The surface this antibody covers is a patch of strands and loops, bordered by a short helical stretch, on a 4Fe-4S dicluster domain-containing protein from Comamonas. It presents acidic side chains, several lysines and some nonpolar ground between them.

Target: MAAPRKALPEIDPQRCTGCGWCIAVCPPHVLSLQVQSATGFGSKRSTLHDVPGCTGCALCAVRCPFDAIEMVKIAKP

Starting Fv: VH: QVQLVQSGGEVKKPGASVKVSCKASGYLSIRSYISWVRQAPGQGLEWMGWIRVSRGETKYAQKVQGRVSMTIDTHTSTANMELRSLRSDDTAVYYCAKYEKIYSPYDIYYGMVVWGQGTTVTVSS VL: DVVMTQSPLSLPVTLGQPASISCRSSQSVVDYYGDIYLSWFQQRPGQSPRRLIYKGSNRASGVPDRFSGSGSGTDFTLKISRVEAEDVGVYYCMQTLEEPWTFGGGTKVEIK

Structure prediction before any mutation:
């Protein structure tokens, strides 16, 4: 039985620049750049769009050059 | 390693406020918490709260809830704790402590804990 | 709140002899994943606390190997295998599983 993942990335939109490095390093490809405004305009930020697909490996947080991603422990599954 | 240097001691009257600063010698990462702990004379350690560097989220101990404010200025790497409506039983040494998350594949733990030197706050009439 | 109860409150010990300090929590400080949120701190006279042990049994960097932690669930022990003069001080356990983070009442280690 595979160990459950312990944490998910939380992106701080004030620190994130939309550079895309986290997307490139994410093995299951669960992150994307998305506009945060309902109008569809404005700066794009990294967003966890596929929560079930995330393995909790922390590569996105470790590799973020802008210190914008924190791994946050999941409450009981 | 990273050091935490706190502001100097203070003497206050009941009803006043005190602001204790805690400056880190290096960058405060999004993975960091600053915890505030106090110690009344001859007594044990009492947790007051923490602040996450990430977006400034705080949690306060109920005993000080409503009287305490914690902030972080990331440009100066300085945490501040303000305690309002001081009472004589707030007389204590106030410490800041930095906790930092360490990530390894599929694991998180708090790997680093560094304490400031303490700030004596005396509340007397 | 998780109540942390230490014993003994005072521990006079002969130099070179072992010391053992107990910490009991009112509820488990182990999370769903089996991770232990129990640390031990030492406060020498006139100094800030420093961390000795984290995750129940891991020694922090720079801590001599005469210090060891053990236990799980609600019962934890800090041992000093051979007490030295520099070990005088107050020892605290602390849990960080749930807010408010809570400390034990402390154990004062003295040389007799």

All structures and effects described here come from a computer model's assessment of the interface, not from experiment. Numbering is sequential along each chain, rather than by an antibody scheme. Binder residues are marked VH or VL, and unmarked residues are the target's. Each mutant is made from, and compared with, the best design so far, called the baseline.

The first mutant is VH S54D + VL Y33F. VH S54, in CDR-H2, hydrogen-bonds to E70, and VL Y33, in CDR-L1, lies against K6 and K73. For this pair, the model expects binding to fall sharply. It cannot place the antibody reliably. An aspartate facing E70 would plausibly be repelled, though the lost tyrosine hydroxyl may also matter.

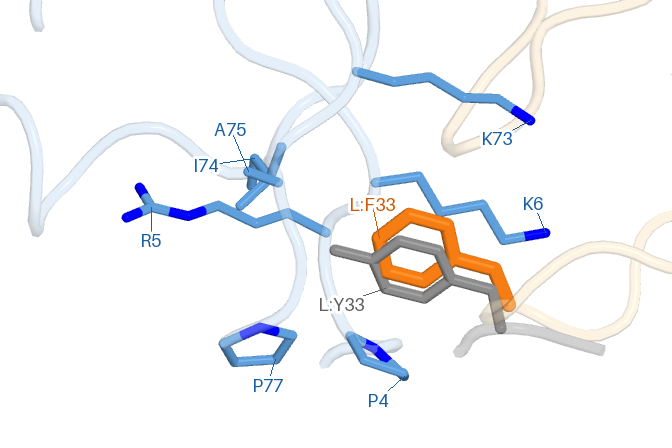
VL Y33F near K6 and K73, with the old side chain gray, the new one orange and target residues blue. In every panel, a dashed line is a polar contact in that particular model; the text counts only contacts that most of the models share.

VH S54N + VH Y106H changes the same serine, along with a CDR-H3 tyrosine that rests on T55, G56 and C57. Predicted affinity improves over the baseline. VH N54 hydrogen-bonds to both E10 and E70, while VH H106 gives up the tyrosine's contacts and bonds to K6 through its backbone. VH D107 switches its salt bridge from K6 to K73. A neutral amide may suit the two carboxylates, but the credit cannot be divided. Both substitutions enter the baseline.

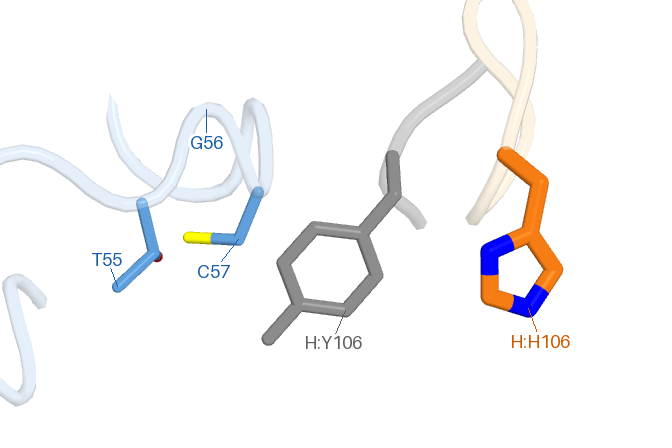
VH Y106H with T55, G56 and C57.

In VH I30K + VH D107W, the CDR-H1 isoleucine being replaced nestles against R15 and the stretch from D67 to E70, its backbone bonded to D67. The aspartate pairs with K73. Relative to the baseline, this mutant is predicted to bind far worse. No dependable complex emerges, perhaps because a snug nonpolar contact and a salt bridge are removed together.

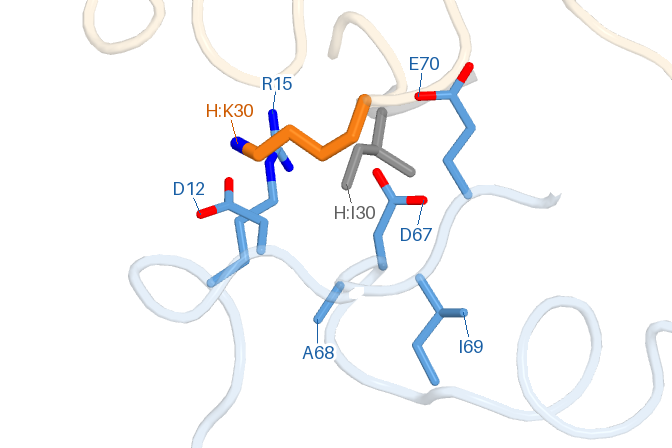
VH I30K, superimposed on the earlier design's pose, near R15 and D67 to E70.

VH I30T + VH H106Y exchanges that isoleucine for threonine and returns tyrosine in place of the histidine bonded to K6. The mutant is predicted to underperform the baseline. VH T30 adds hydrogen bonds to D67 but loses A68, I69 and E70. VH Y106 returns to T55, G56 and C57, and VH D107 to K6. The added polar bonds may not repay the lost packing, or the reversion may be responsible.

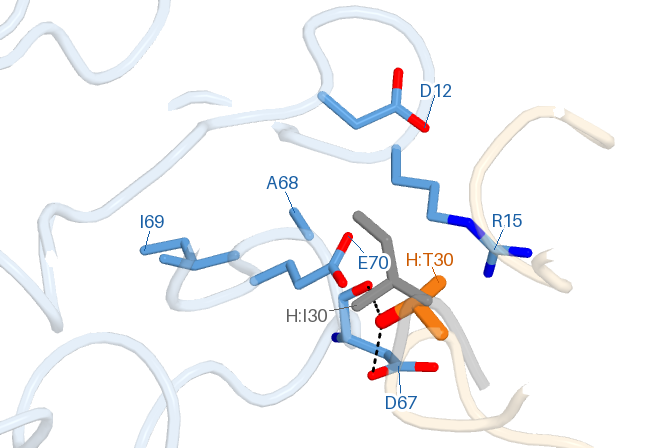
VH I30T beside R15, D67 and A68.

VH R55Y + VL Y32S replaces a CDR-H2 arginine touching D12 and a CDR-L1 tyrosine touching K76. If these substitutions were made, binding would be expected to suffer. VH Y55 hydrogen-bonds to the backbone of I11, and VL S32 stays at K76, adding a backbone hydrogen bond. However, VH D107 loses K73 and VH I30 loses I69. Removing a positive charge near E10 and D12 may also be costly.

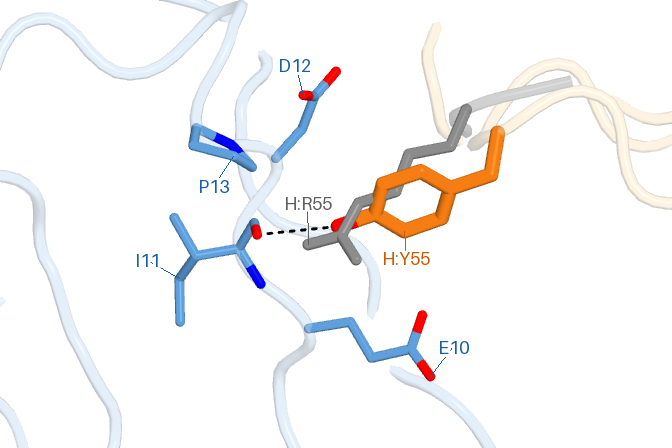
VH R55Y beside E10, I11 and D12.

VH I108M + VL Y33R alters a CDR-H3 isoleucine lying on M71 and the tyrosine at K6 and K73, which in this baseline also bonds to the backbone of I74. The model expects binding to fall. The antibody shifts: VH M108 keeps M71, but VL R33 only grazes G56, C57 and A58. VH Y27 and VH I30 lose their hydrogen bonds to D67, although VH R31 gains a salt bridge there. Repulsion between the new arginine and the two lysines could explain the movement.

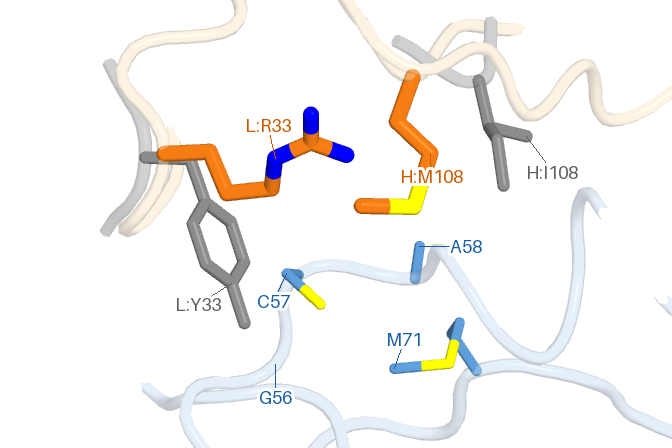
VL Y33R and VH I108M with G56, C57, A58 and M71, the old binder superimposed on the new pose.

VH I30V + VH Y103M shortens the isoleucine at R15 and D67 to E70. It also replaces a CDR-H3 tyrosine that covers A58, A61 and M71 and bonds to the M71 backbone. Predicted affinity is diminished versus the baseline. VH V30 keeps all but I69, whereas VH M103 touches only E70 and M71, without the hydrogen bond. Hydrophobicity alone seems a poor substitute for the reach of the original side chains.

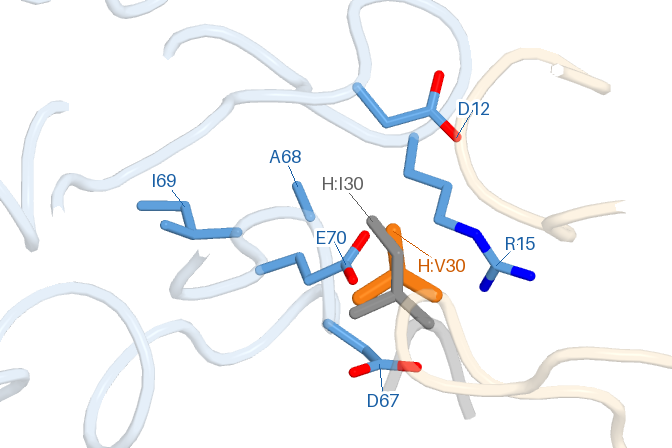
VH I30V near R15 and D67 to E70.

VH D107N + VL D35E modifies two aspartates: the first forms a salt bridge with K73, and the second, in CDR-L1, with both K6 and K73. Compared with the baseline, this mutant is expected to bind much more weakly. Neither new residue holds a lasting contact, and the hydrogen bonds from VH H106 and VL Y33 disappear. Asparagine lacks the charge, and glutamate presumably carries it to the wrong place.

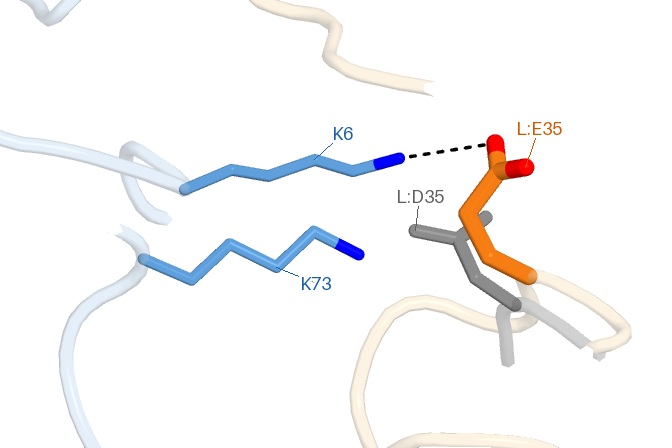
VL D35E with K6 and K73.

VH V53Q + VL D31E changes a CDR-H2 valine that just brushes R15 and a CDR-L1 aspartate paired with K73. The mutant is predicted to fall far short of the baseline. VH Q53 remains marginal and VL E31 keeps the salt bridge, so their own contacts do not explain the drop. Elsewhere, VH D107 loses K73, VH I108 loses M71 and VL Y33 loses I74, hinting that the longer side chains disturb their surroundings.

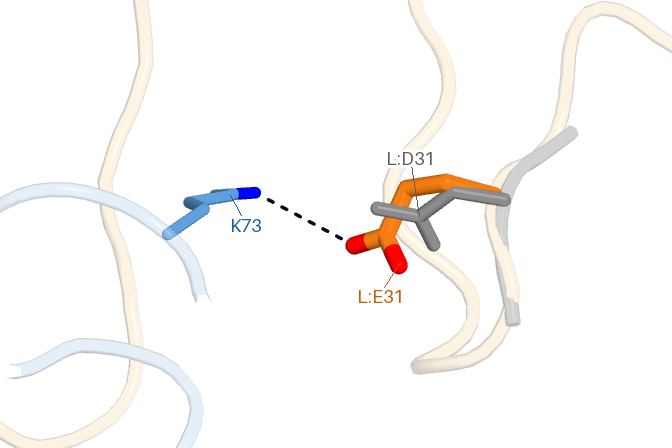
VL D31E with K73.

VH H106L + VL Y33D replaces the histidine bonded to K6 and the tyrosine contacting K6, K73 and I74. With these substitutions, binding is predicted to weaken. VH L106 retains the backbone bond to K6. VL D33 forms salt bridges with both lysines, and VL Y32 takes over the bond to I74, but VH D107 loses K73. Another carboxylate may simply compete for lysines that already have partners, while sacrificing an aromatic surface.

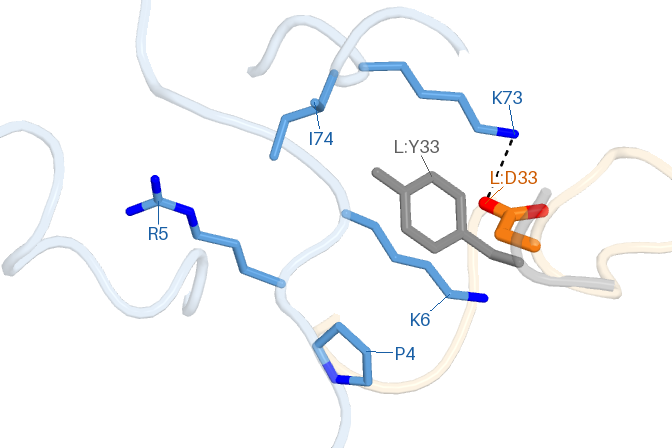
VL Y33D beside K6, K73 and I74.

VH Y33W + VH K101R enlarges a CDR-H1 tyrosine at the fringe of E70 and a CDR-H3 lysine that pairs with E70 and bonds to the M71 backbone. The model expects binding to fall steeply. VH W33 stays peripheral, VH R101 makes neither of the lysine's bonds, and the salt bridges from VH R52 to E10 and from VH D107 to K73 vanish. The site may fit a compact ammonium group better than a broad guanidinium, although the tryptophan could also crowd it.

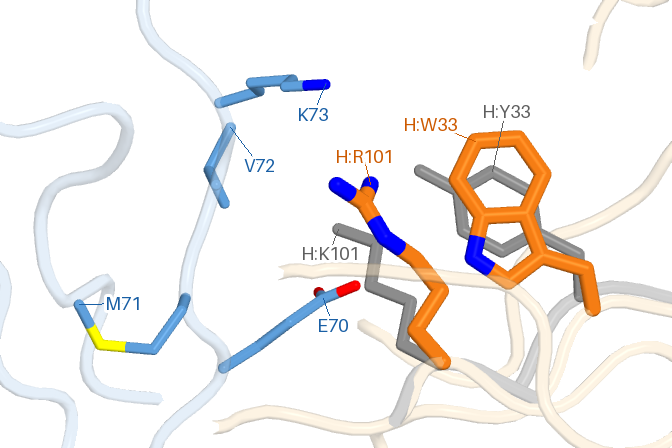
VH K101R and VH Y33W near E70, M71 and K73.

VH Y103K + VL D35V replaces the tyrosine over A58, A61 and M71 and the aspartate bridging K6 and K73. Predicted affinity is greatly diminished from the baseline. The model finds no convincing arrangement of the complex. Both substitutions look mismatched, bringing a charge to a nonpolar patch and a nonpolar group to two charges.

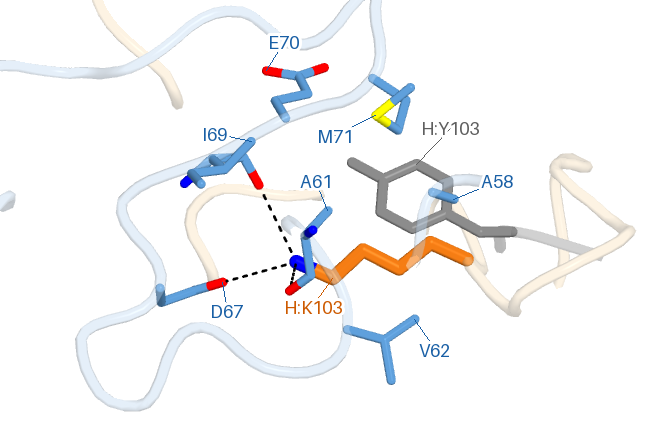
VH Y103K near A58, A61 and M71.

VH Y33V + VL Y33W changes a tyrosine in each chain: the VH residue skims E70, while the VL residue contacts K6, K73 and I74. Relative to the baseline, this mutant is predicted to bind better. VH V33 has no persistent contact with the target. VL W33 keeps the tyrosine's interactions and extends to R5 and P77. The larger ring, well suited to lying against proline and the aliphatic stems of basic residues, is the likelier contributor, though it is not tested alone. Both substitutions are carried forward.

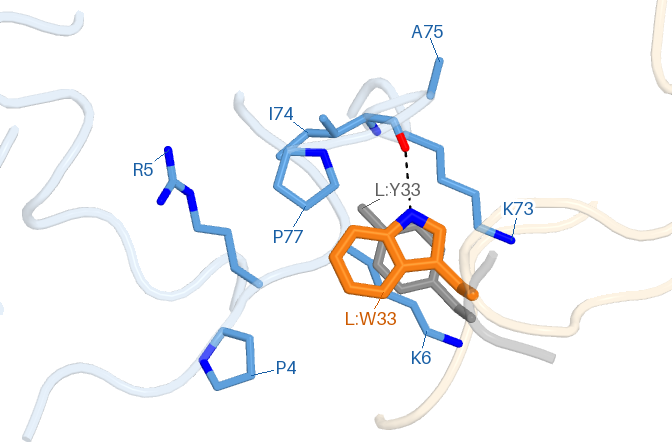
VL Y33W among R5, K6, K73, I74 and P77.

VH I30Y + VL D35W puts aromatic rings in place of the isoleucine along D67 to E70 and the aspartate at K6 and K73. The mutant is predicted to trail the baseline by a wide margin. VH Y30 touches R15 and A68 to E70 but loses D67, including the backbone bond. VL W35 scarcely reaches K6, and VH D107 releases K73. Added bulk apparently cannot replace these polar anchors.

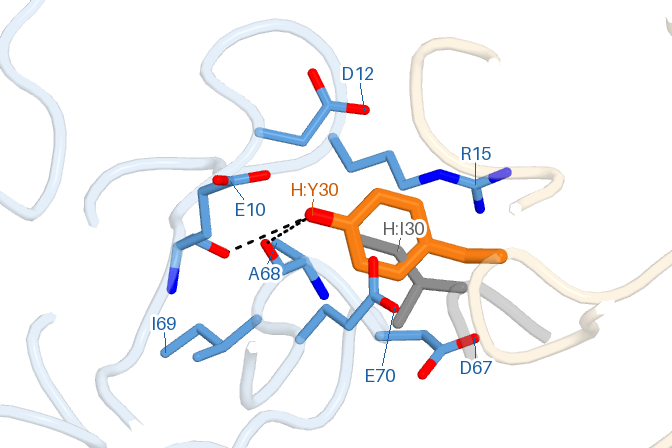
VH I30Y near R15 and D67 to E70.

VH N54S + VH Y103D reverts the asparagine bonded to E10 and E70 and replaces the tyrosine spanning A58, A61 and M71. If these changes were made, predicted binding would be severely compromised. VH S54 reaches only E70. VH D103 keeps the contact and backbone bond with M71 but leaves both alanines. The lost ring, together with a new negative charge near E70, may account for much of the decline.

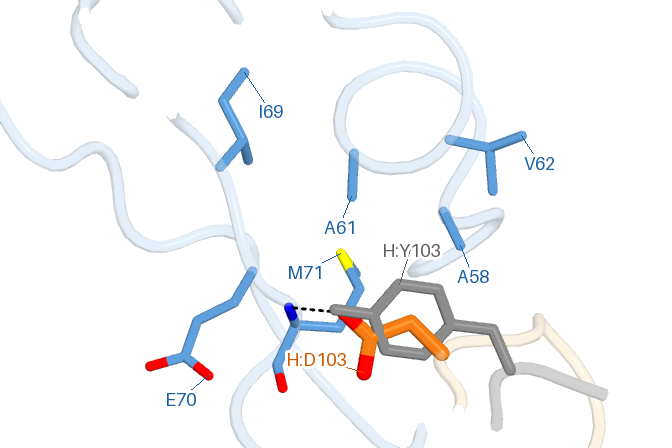
VH Y103D with A58, A61, E70 and M71.

VH Y27E + VH S29R lies within CDR-H1, where the tyrosine hydrogen-bonds to R15 and D67 and the serine hardly meets D67. For this pair, the model expects binding to rise. VH E27 makes no stable contact, while VH R29 settles against D67. A positive charge near that aspartate may help, but no salt bridge appears, and the contacts do not fully explain the gain. Both substitutions join the baseline.

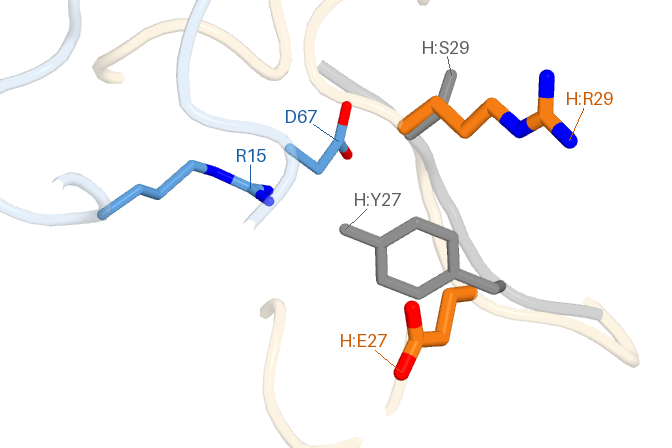
VH Y27E and VH S29R with R15 and D67.

VL D31Q + VL W33Y neutralizes an aspartate paired with K73 and shrinks the tryptophan, which now spans P4, R5, K6, K73 and P77 and bonds to the I74 backbone. Predicted affinity is lower than the baseline's. VL Q31 has no regular partner, VL Y33 touches only P4, and VH H106 loses K6. Since tyrosine reaches both lysines in earlier designs containing VL D31, the missing charge may be loosening the whole loop.

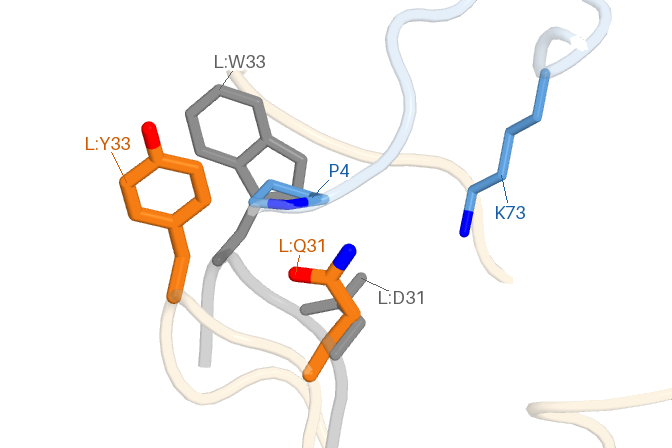
VL W33Y and VL D31Q with P4 and K73, the old binder superimposed on the new pose.

The best design overall combines VH Y27E + VH S29R + VH Y33V + VH S54N + VH Y106H + VL Y33W. It is predicted to bind far better than the starting antibody, with a confidently modelled interface.

Final Fv: VH: QVQLVQSGGEVKKPGASVKVSCKASGELRIRSVISWVRQAPGQGLEWMGWIRVNRGETKYAQKVQGRVSMTIDTHTSTANMELRSLRSDDTAVYYCAKYEKIYSPHDIYYGMVVWGQGTTVTVSS VL: DVVMTQSPLSLPVTLGQPASISCRSSQSVVDYWGDIYLSWFQQRPGQSPRRLIYKGSNRASGVPDRFSGSGSGTDFTLKISRVEAEDVGVYYCMQTLEEPWTFGGGTKVEIK

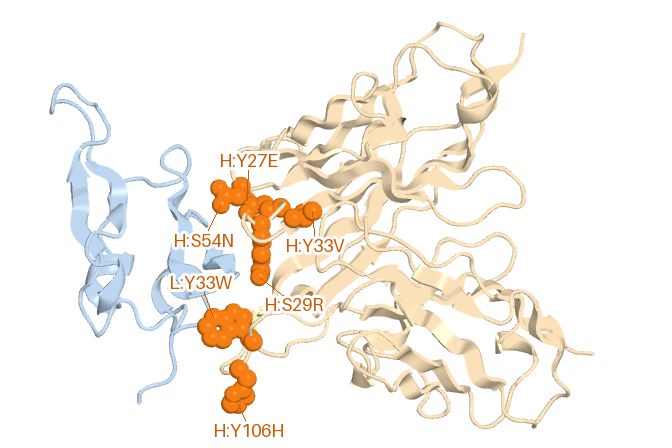
The final complex, with the target pale blue, the binder pale orange and side chains that differ from the start as orange spheres.

Because every mutant carries two substitutions, preferences at single positions remain inferences. At K6 and K73, the predictions favor short acidic side chains at VL D31, VL D35 and VH D107, supported by a hydrogen bond from VL Y37. Beside them belongs a broad aromatic ring, VL W33, reaching from P4 to P77. At the acidic E10 and E70, they favor positive charges and neutral hydrogen-bond donors: VH R52, VH N54, VH R55 and VH K101.

The nonpolar contacts appear to depend on shape. The model prefers isoleucine at VH 30, with its backbone bonded to D67, and tyrosine at VH 103, covering A58, A61 and M71. In the best design these are accompanied by VH R29 at D67, VH I108 at A7 and M71, and VH H106 at K6. The predictions argue against acids facing E70, charged residues in place of the aromatic rings at VH 103 and VL 33, and neutralizing the aspartates around K73. Even exchanges that preserve charge, such as aspartate to glutamate or lysine to arginine, appear here only in mutants predicted to bind much worse.